Engineer: This site on the FeoA-like domain-containing protein of a Sphingomonadales ferrous iron transporter mixes greasy loop and strand residues with charged side chains and exposed backbone. How does a nanobody cover the greasy parts while satisfying the polar ones?

The target is: MTLDTFSPNIAAIIDGINWHNLKENEAHRLRSFGFEEGASIYVRHRGILFWRDPIVVQIGRMTIALRAKTARHIMLRPAENQDIGHG

The starting nanobody is: DVQLVESGGGSVQAGGSLRLSCAASGKTSNLFAMGWFRQAPGKEREGVAAGVFGFGMTYYADSVKGRFTVSLDNAENTVYLQMNSLKPEDTALYYCAAHLLYPDPSGKLGKSIYWGQGTQVTVSS

Folding the sequences together gives this model.
């Protein structure tokens, strides 16, 4: 399941990233925010008004917004409680 | 809870320009995005342009790309729409909209969307 369609407020783990499909500066930005296989991530919100993005996520201590065209290259799986540290 | 005040509508000839503005007031601390919609007589309402506060992201309908520019003023909770190279098919009632996100104690975000009264834009050939 990709990040752009993943349900909000469900704890998730990054299962893979199609780095080849991302522009170089975008991939660099994602790596700097800690996007990598095994990272814990949480979708906070998707869309504004009539548009389907941004995808607002929490990763680590950061809240960031992604375009759907970027988010579709990030694969997620639902996390167990121990995977995310969520109380 | 949130009041939206639009201004800047009017009549212009094709090829002309107009600048719309919309200020949000009231309980705006959770303001996430603002944007513009339009509705022509007998047509469904369609999104025109929007911007997201704090993230620098903007959105446009394909029919207005390159002609319209949306911008936000965070300090004034205001969205603007600069409309250039206007065409008769741009004639419509233009609505401001505000998208708010409210955290609850569990961290889940609820949303609220508020609409302005609309301002008429008429483009004559």

Analyst: We can follow it step by step, comparing each variant with the incumbent, the best design so far. All structures and effects here are computed predictions about the interface, not measurements. Numbering runs sequentially along each chain, without an antibody scheme, and mutations are always in the nanobody.

Engineer: Take A33L/G107A. In CDR1, A33 touches target I48; in CDR3, the backbone of G107 hydrogen-bonds to target R44.

Analyst: Predicted affinity is lower. L33 still meets I48, but binder V52 and Y59 lose it, and A107 makes no bond to R44. Crowding could explain either loss.

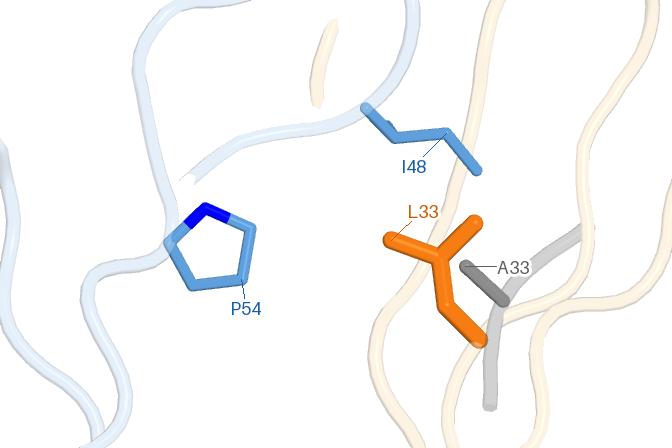
A33L near target I48 and P54, with the old side chain gray, the new one orange and target residues blue. These views use one predicted model apiece and draw its polar contacts as dashes; the description keeps to bonds found in a majority of the models.

Engineer: What about T58R/Y59V in CDR2? T58 bonds to target R67 through its backbone. Y59 lies against target I48, W51, D53, P54 and R67, hydrogen-bonding to D53 and R67.

Analyst: The modelled interface deteriorates. R58 keeps the backbone bond, but V59 reaches only W51 and D53. Losing tyrosine's ring and hydroxyl is the likelier cause.

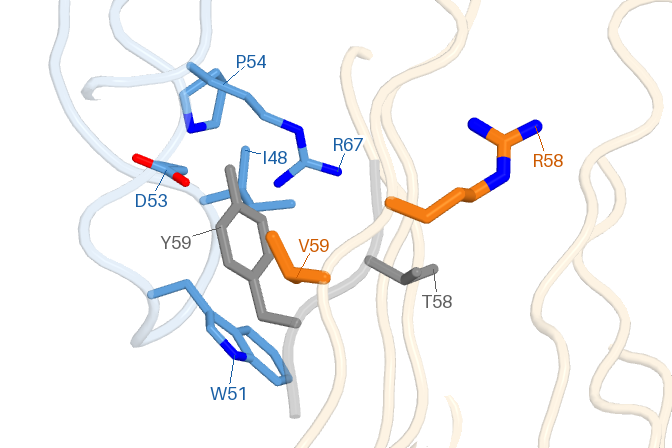
T58R/Y59V with target I48, W51, D53, P54 and R67.

Engineer: And F55L/G107Y? F55, in CDR2, covers target I64 and A65, while G107 holds target R44.

Analyst: This is expected to be a weaker binder. L55 retains only A65, Y107 finds no lasting partner, and neighboring binder K108 and L109 lose their contacts too. The loop may need glycine's flexibility.

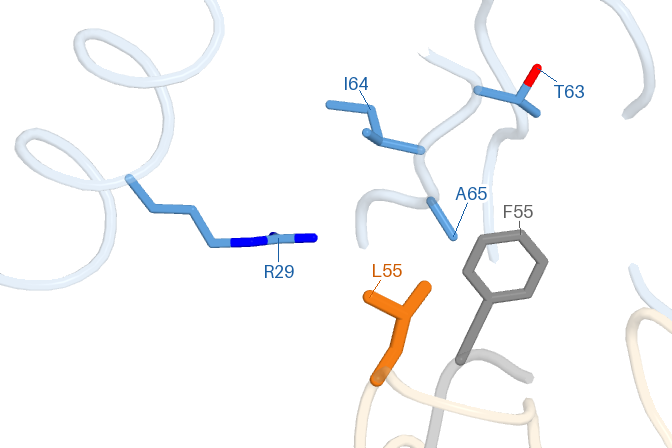
F55L beside target R29, T63, I64 and A65.

Engineer: Consider F55Y/L109F. F55 sits against target I64 and A65, and L109, in CDR3, against target R44.

Analyst: It is predicted to bind more tightly and becomes the incumbent. Y55 keeps the ring contacts and adds a hydrogen bond to the A65 backbone, while F109 touches target T63 as well as R44. Either gain could be responsible.

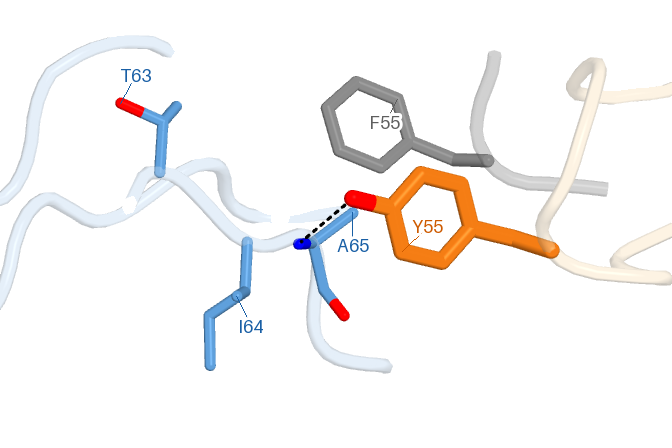
F55Y beside target T63, I64 and A65.

Engineer: How about H99Y/F109L? H99, in CDR3, contacts target I48 and L49 and bonds to the L49 backbone. F109 touches target R44 and T63.

Analyst: The pair is predicted to be harmful. Y99 bonds to target H45 and the G47 backbone but leaves L49, L109 gives up T63, and binder Y55 loses its hydrogen bond. The new bonds apparently do not repay those losses.

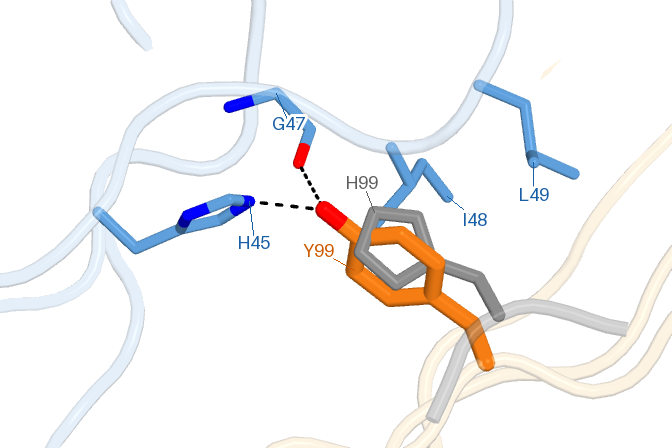
H99Y among target H45, G47, I48 and L49.

Engineer: Take G56D/I113D. G56, in CDR2, has no consistent partner, and I113, in CDR3, rests against target L49.

Analyst: The modelled interface improves, and both mutations carry forward. Yet D56 only grazes target R67, and D113 only grazes L49. Attraction to the target's arginines is conceivable, but the contacts do not explain the gain.

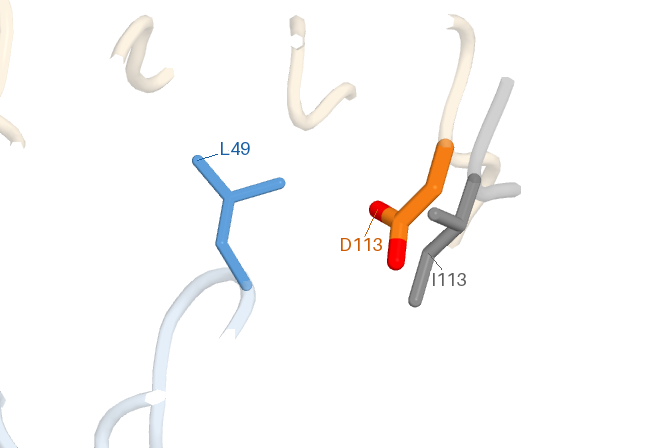
I113D near target L49.

Engineer: What of L101M/F109Y in CDR3? L101 touches target H45, and F109 target R44 and T63.

Analyst: Predicted affinity falls. M101 keeps H45 and adds target V56, while Y109 keeps R44 and swaps its nonpolar T63 contact for a hydrogen bond. The hydroxyl may cost more to strip of water than it earns, though the cause is unclear.

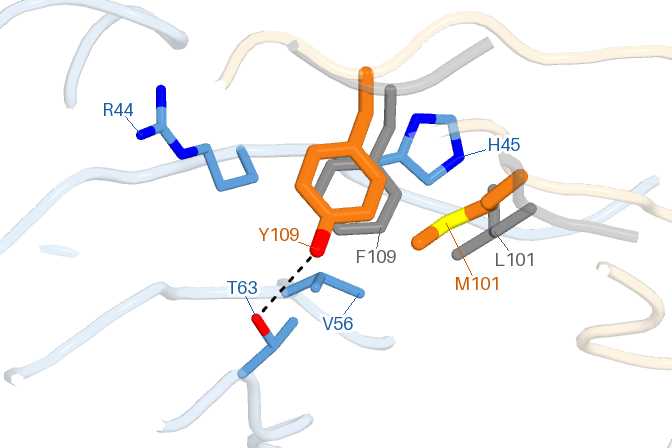
L101M/F109Y with target R44, H45, V56 and T63.

Engineer: And D56L/K111Y? D56 skims target R67, and K111, in CDR3, leans on target H45.

Analyst: The pair is predicted to be harmless, with no real gain, so the incumbent stays. L56 and Y111 make much the same contacts. Neither charge looks essential, unless the effects cancel.

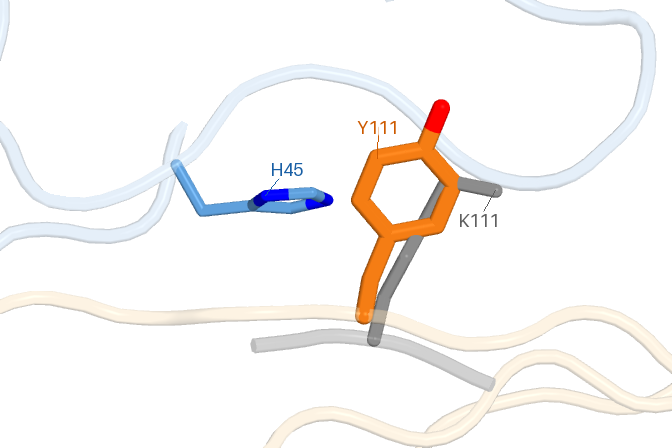
K111Y beside target H45.

Engineer: Consider L101Y/F109Q, replacing the leucine at target H45 and the ring at target R44 and T63.

Analyst: It is predicted to bind far more weakly. Y101 reaches target H45, V56 and T63, but Q109 disengages, and binder G107, K108 and K111 lose their contacts. A nonpolar residue at 109 may anchor this stretch, or Y101 may displace it.

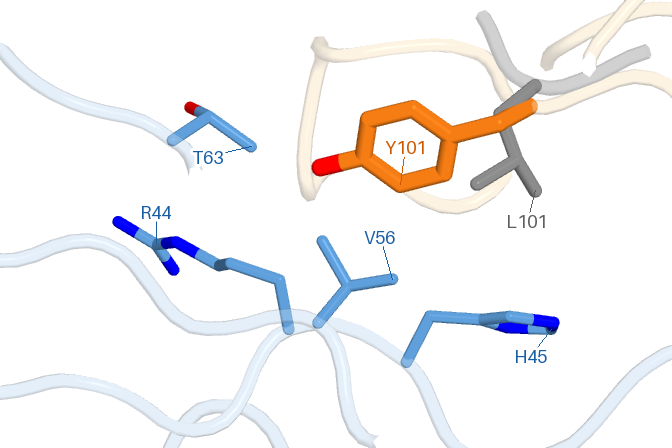
L101Y with target R44, H45, V56 and T63.

Engineer: How about G107W/K108Q? G107 has its backbone bond to target R44, and K108 touches target N9.

Analyst: The modelled interface deteriorates. Neither new residue holds the target, and binder F109 and K111 also let go, although the backbone of binder Y102 picks up R44. The loop seems to rearrange, consistent with the other glycine replacements at 107.

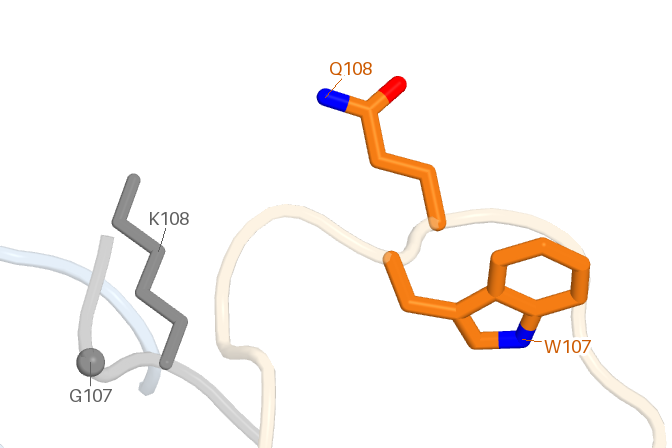
G107W/K108Q, with the old binder overlaid on the new pose and no target residue near enough to draw.

Engineer: Take S106N/F109R. S106, in CDR3, has no regular partner; F109 meets target R44 and T63.

Analyst: A weaker binder is expected. Neither replacement engages, and binder G107, K108 and K111 detach while Y102 and P105 meet R44 instead. Arginine plausibly makes a poor neighbor for the positively charged R44.

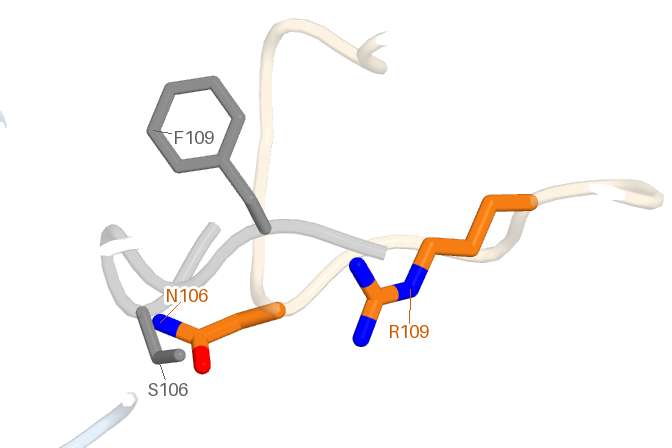
S106N/F109R, with the old binder superimposed on the new pose and no target residue within drawing range.

Engineer: What about F109L/G110E? F109 lies against target R44 and T63, while G110 makes no persistent contact.

Analyst: Predicted affinity is higher, making this the incumbent. The restored L109 touches target R44, H45 and V56, and binder H99 gains a bond to the target G47 backbone. E110 has no stable partner. Since leucine previously reached only R44, glutamate may reshape the loop, but its effect is not isolated.

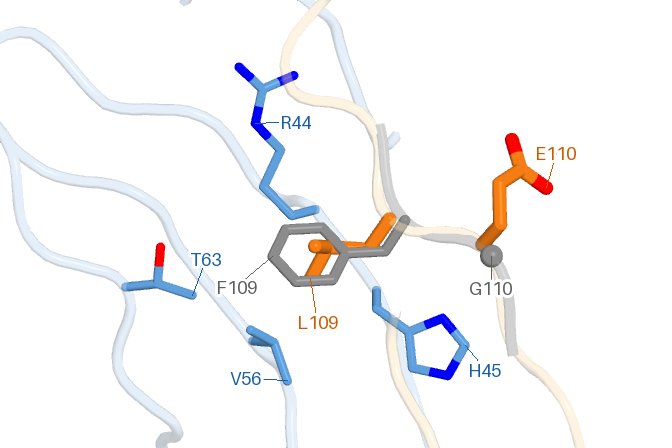
F109L/G110E with target R44, H45, V56 and T63.

Engineer: And A50S/Y55P in CDR2? A50 touches target W51; Y55 covers target I64 and A65 and bonds to the A65 backbone.

Analyst: The pair is predicted to be very harmful. S50 still meets W51, but P55 merely brushes target R29 and A65, and binder H99 loses its G47 bond. Proline removes ring and hydroxyl and constrains the backbone, making it the likelier culprit.

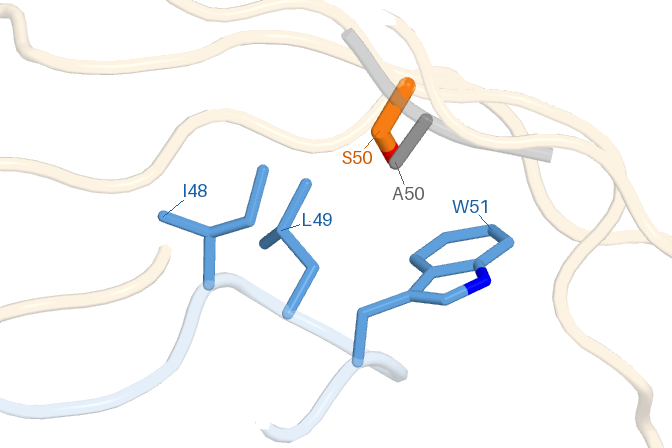
A50S near target I48, L49 and W51.

Engineer: Consider G35D/L101N. G35, in CDR1, is just within reach of target L49, and L101 contacts target H45.

Analyst: Predicted affinity drops sharply. N101 hydrogen-bonds to H45, but binder H99 loses its own bond to that residue. D35 lies close to target L49 and W51, where a partly buried charge is probably costly.

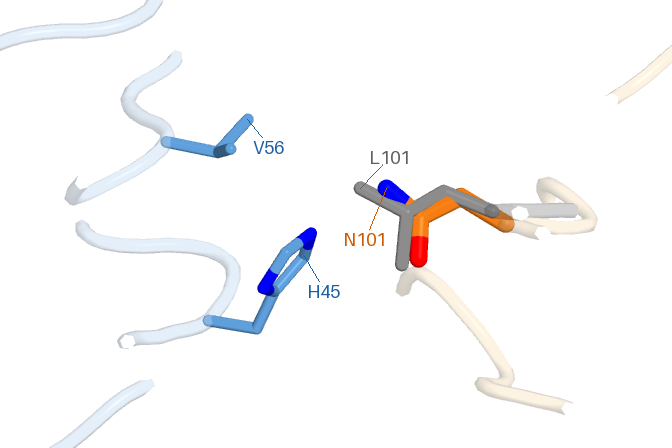
L101N beside target H45 and V56.

Engineer: How about V52Y/L101D? V52, in CDR2, sits against target P54, and L101 against target H45.

Analyst: This is expected to be a much weaker binder. The prediction settles on no reliable arrangement, so new contacts cannot be read. Crowding at 52 and a charge at 101 are both possible causes.

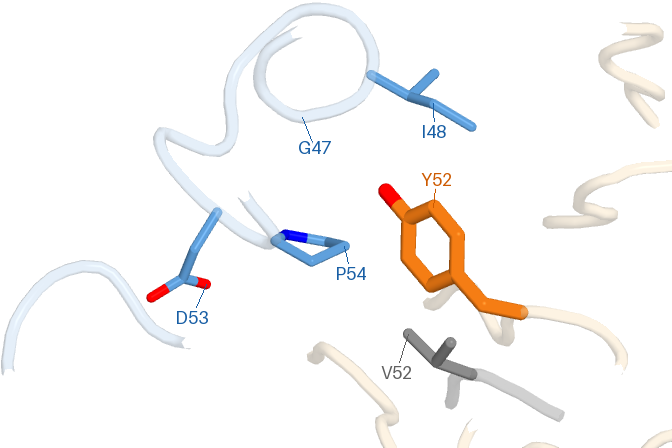
V52Y with target G47, I48, D53 and P54.

Engineer: Take A50I/M57I. A50 meets target W51, and M57, in CDR2, stretches across target P54, A65, L66 and R67.

Analyst: The modelled interface deteriorates badly. I50 adds target I48 and L49, but I57 loses P54 and L66, and binder V52 also leaves P54. Branched isoleucine probably lacks methionine's reach, and bulk at 50 may push the surfaces apart.

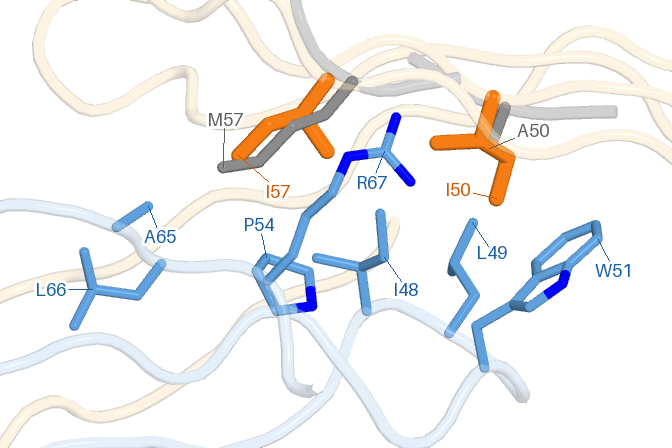
A50I/M57I with target I48, L49, W51, P54, A65, L66 and R67.

Engineer: What of A33N/Y55F? A33 contacts target I48, and Y55 contacts target I64 and A65, with its backbone-directed hydrogen bond.

Analyst: It is predicted to bind much more weakly. F55 keeps the ring contacts without the bond. N33 stays beside I48, while binder H99 loses I48 and its bonds to target H45 and G47. An amide beside greasy I48 may disturb that network, and the missing hydroxyl may contribute.

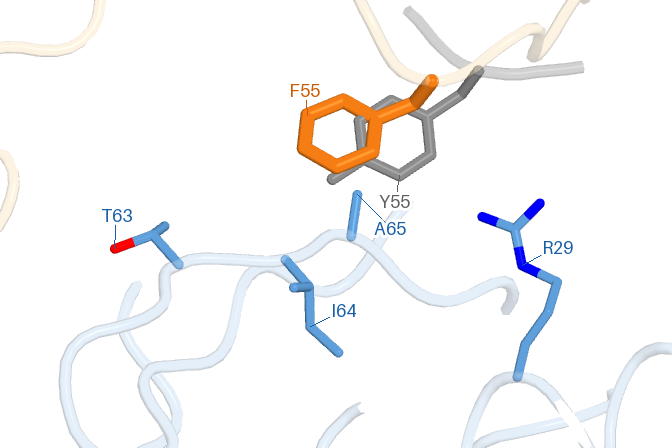
Y55F beside target R29, T63, I64 and A65.

Engineer: And G35R/L109R? G35 grazes target L49, while L109 touches target R44, H45 and V56.

Analyst: Predicted affinity is far lower. R109 disengages. R35 reaches target I48 and L49, but binder F32 and A33 lose I48, and framework F37 loses target F50. Both arginines appear to put bulk and charge where they fit poorly.

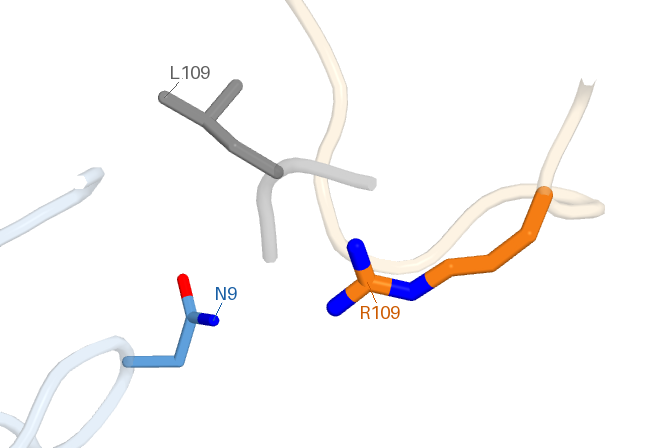
L109R near target N9, with the old binder overlaid on the new pose.

Engineer: Which design comes out best overall?

Analyst: The one carrying F55Y/G56D/G110E/I113D, with leucine back at 109. It is predicted to bind far more tightly than the start, with a confidently modelled interface.

Its sequence is: DVQLVESGGGSVQAGGSLRLSCAASGKTSNLFAMGWFRQAPGKEREGVAAGVFGYDMTYYADSVKGRFTVSLDNAENTVYLQMNSLKPEDTALYYCAAHLLYPDPSGKLEKSDYWGQGTQVTVSS

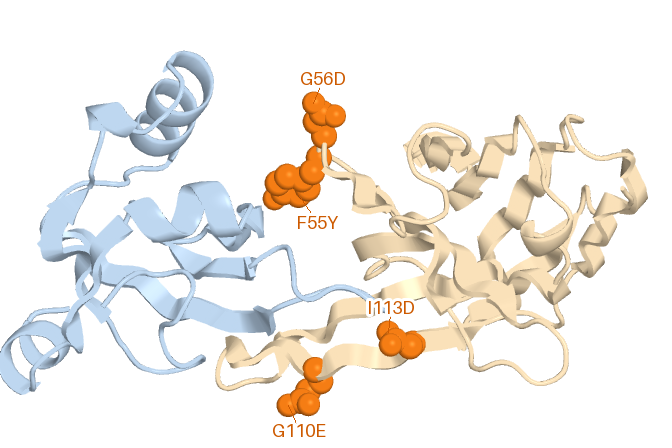
The final complex, with the target pale blue, the binder pale orange and side chains differing from the start as orange spheres.

Engineer: So what does this target want from a binder?

Analyst: The predictions favor a close nonpolar fit with well-placed hydrogen bonds. Around target I48, L49, F50 and W51, they favor small binder residues at 33, 35 and 50, alongside aromatic F32 and F37 and an H99 that bonds to target H45 and the loop backbone. In CDR2, they favor compact V52 at target P54, flexible M57 across P54 and A65 to R67, and tyrosines at 55 and 59, bonding to the target A65 backbone and D53 respectively. Near target R44 and H45, they favor binder L101, G107 and leucine or phenylalanine at 109.

Acidic residues are accommodated at binder 56, 110 and 113, though their role is unexplained. The predictions argue against charge at 35, polar residues at 101 or 109, proline at 55 and enlarging the small positions. Because the mutations come in pairs, each preference is an inference, but added contacts repeatedly fail to help when established ones are lost.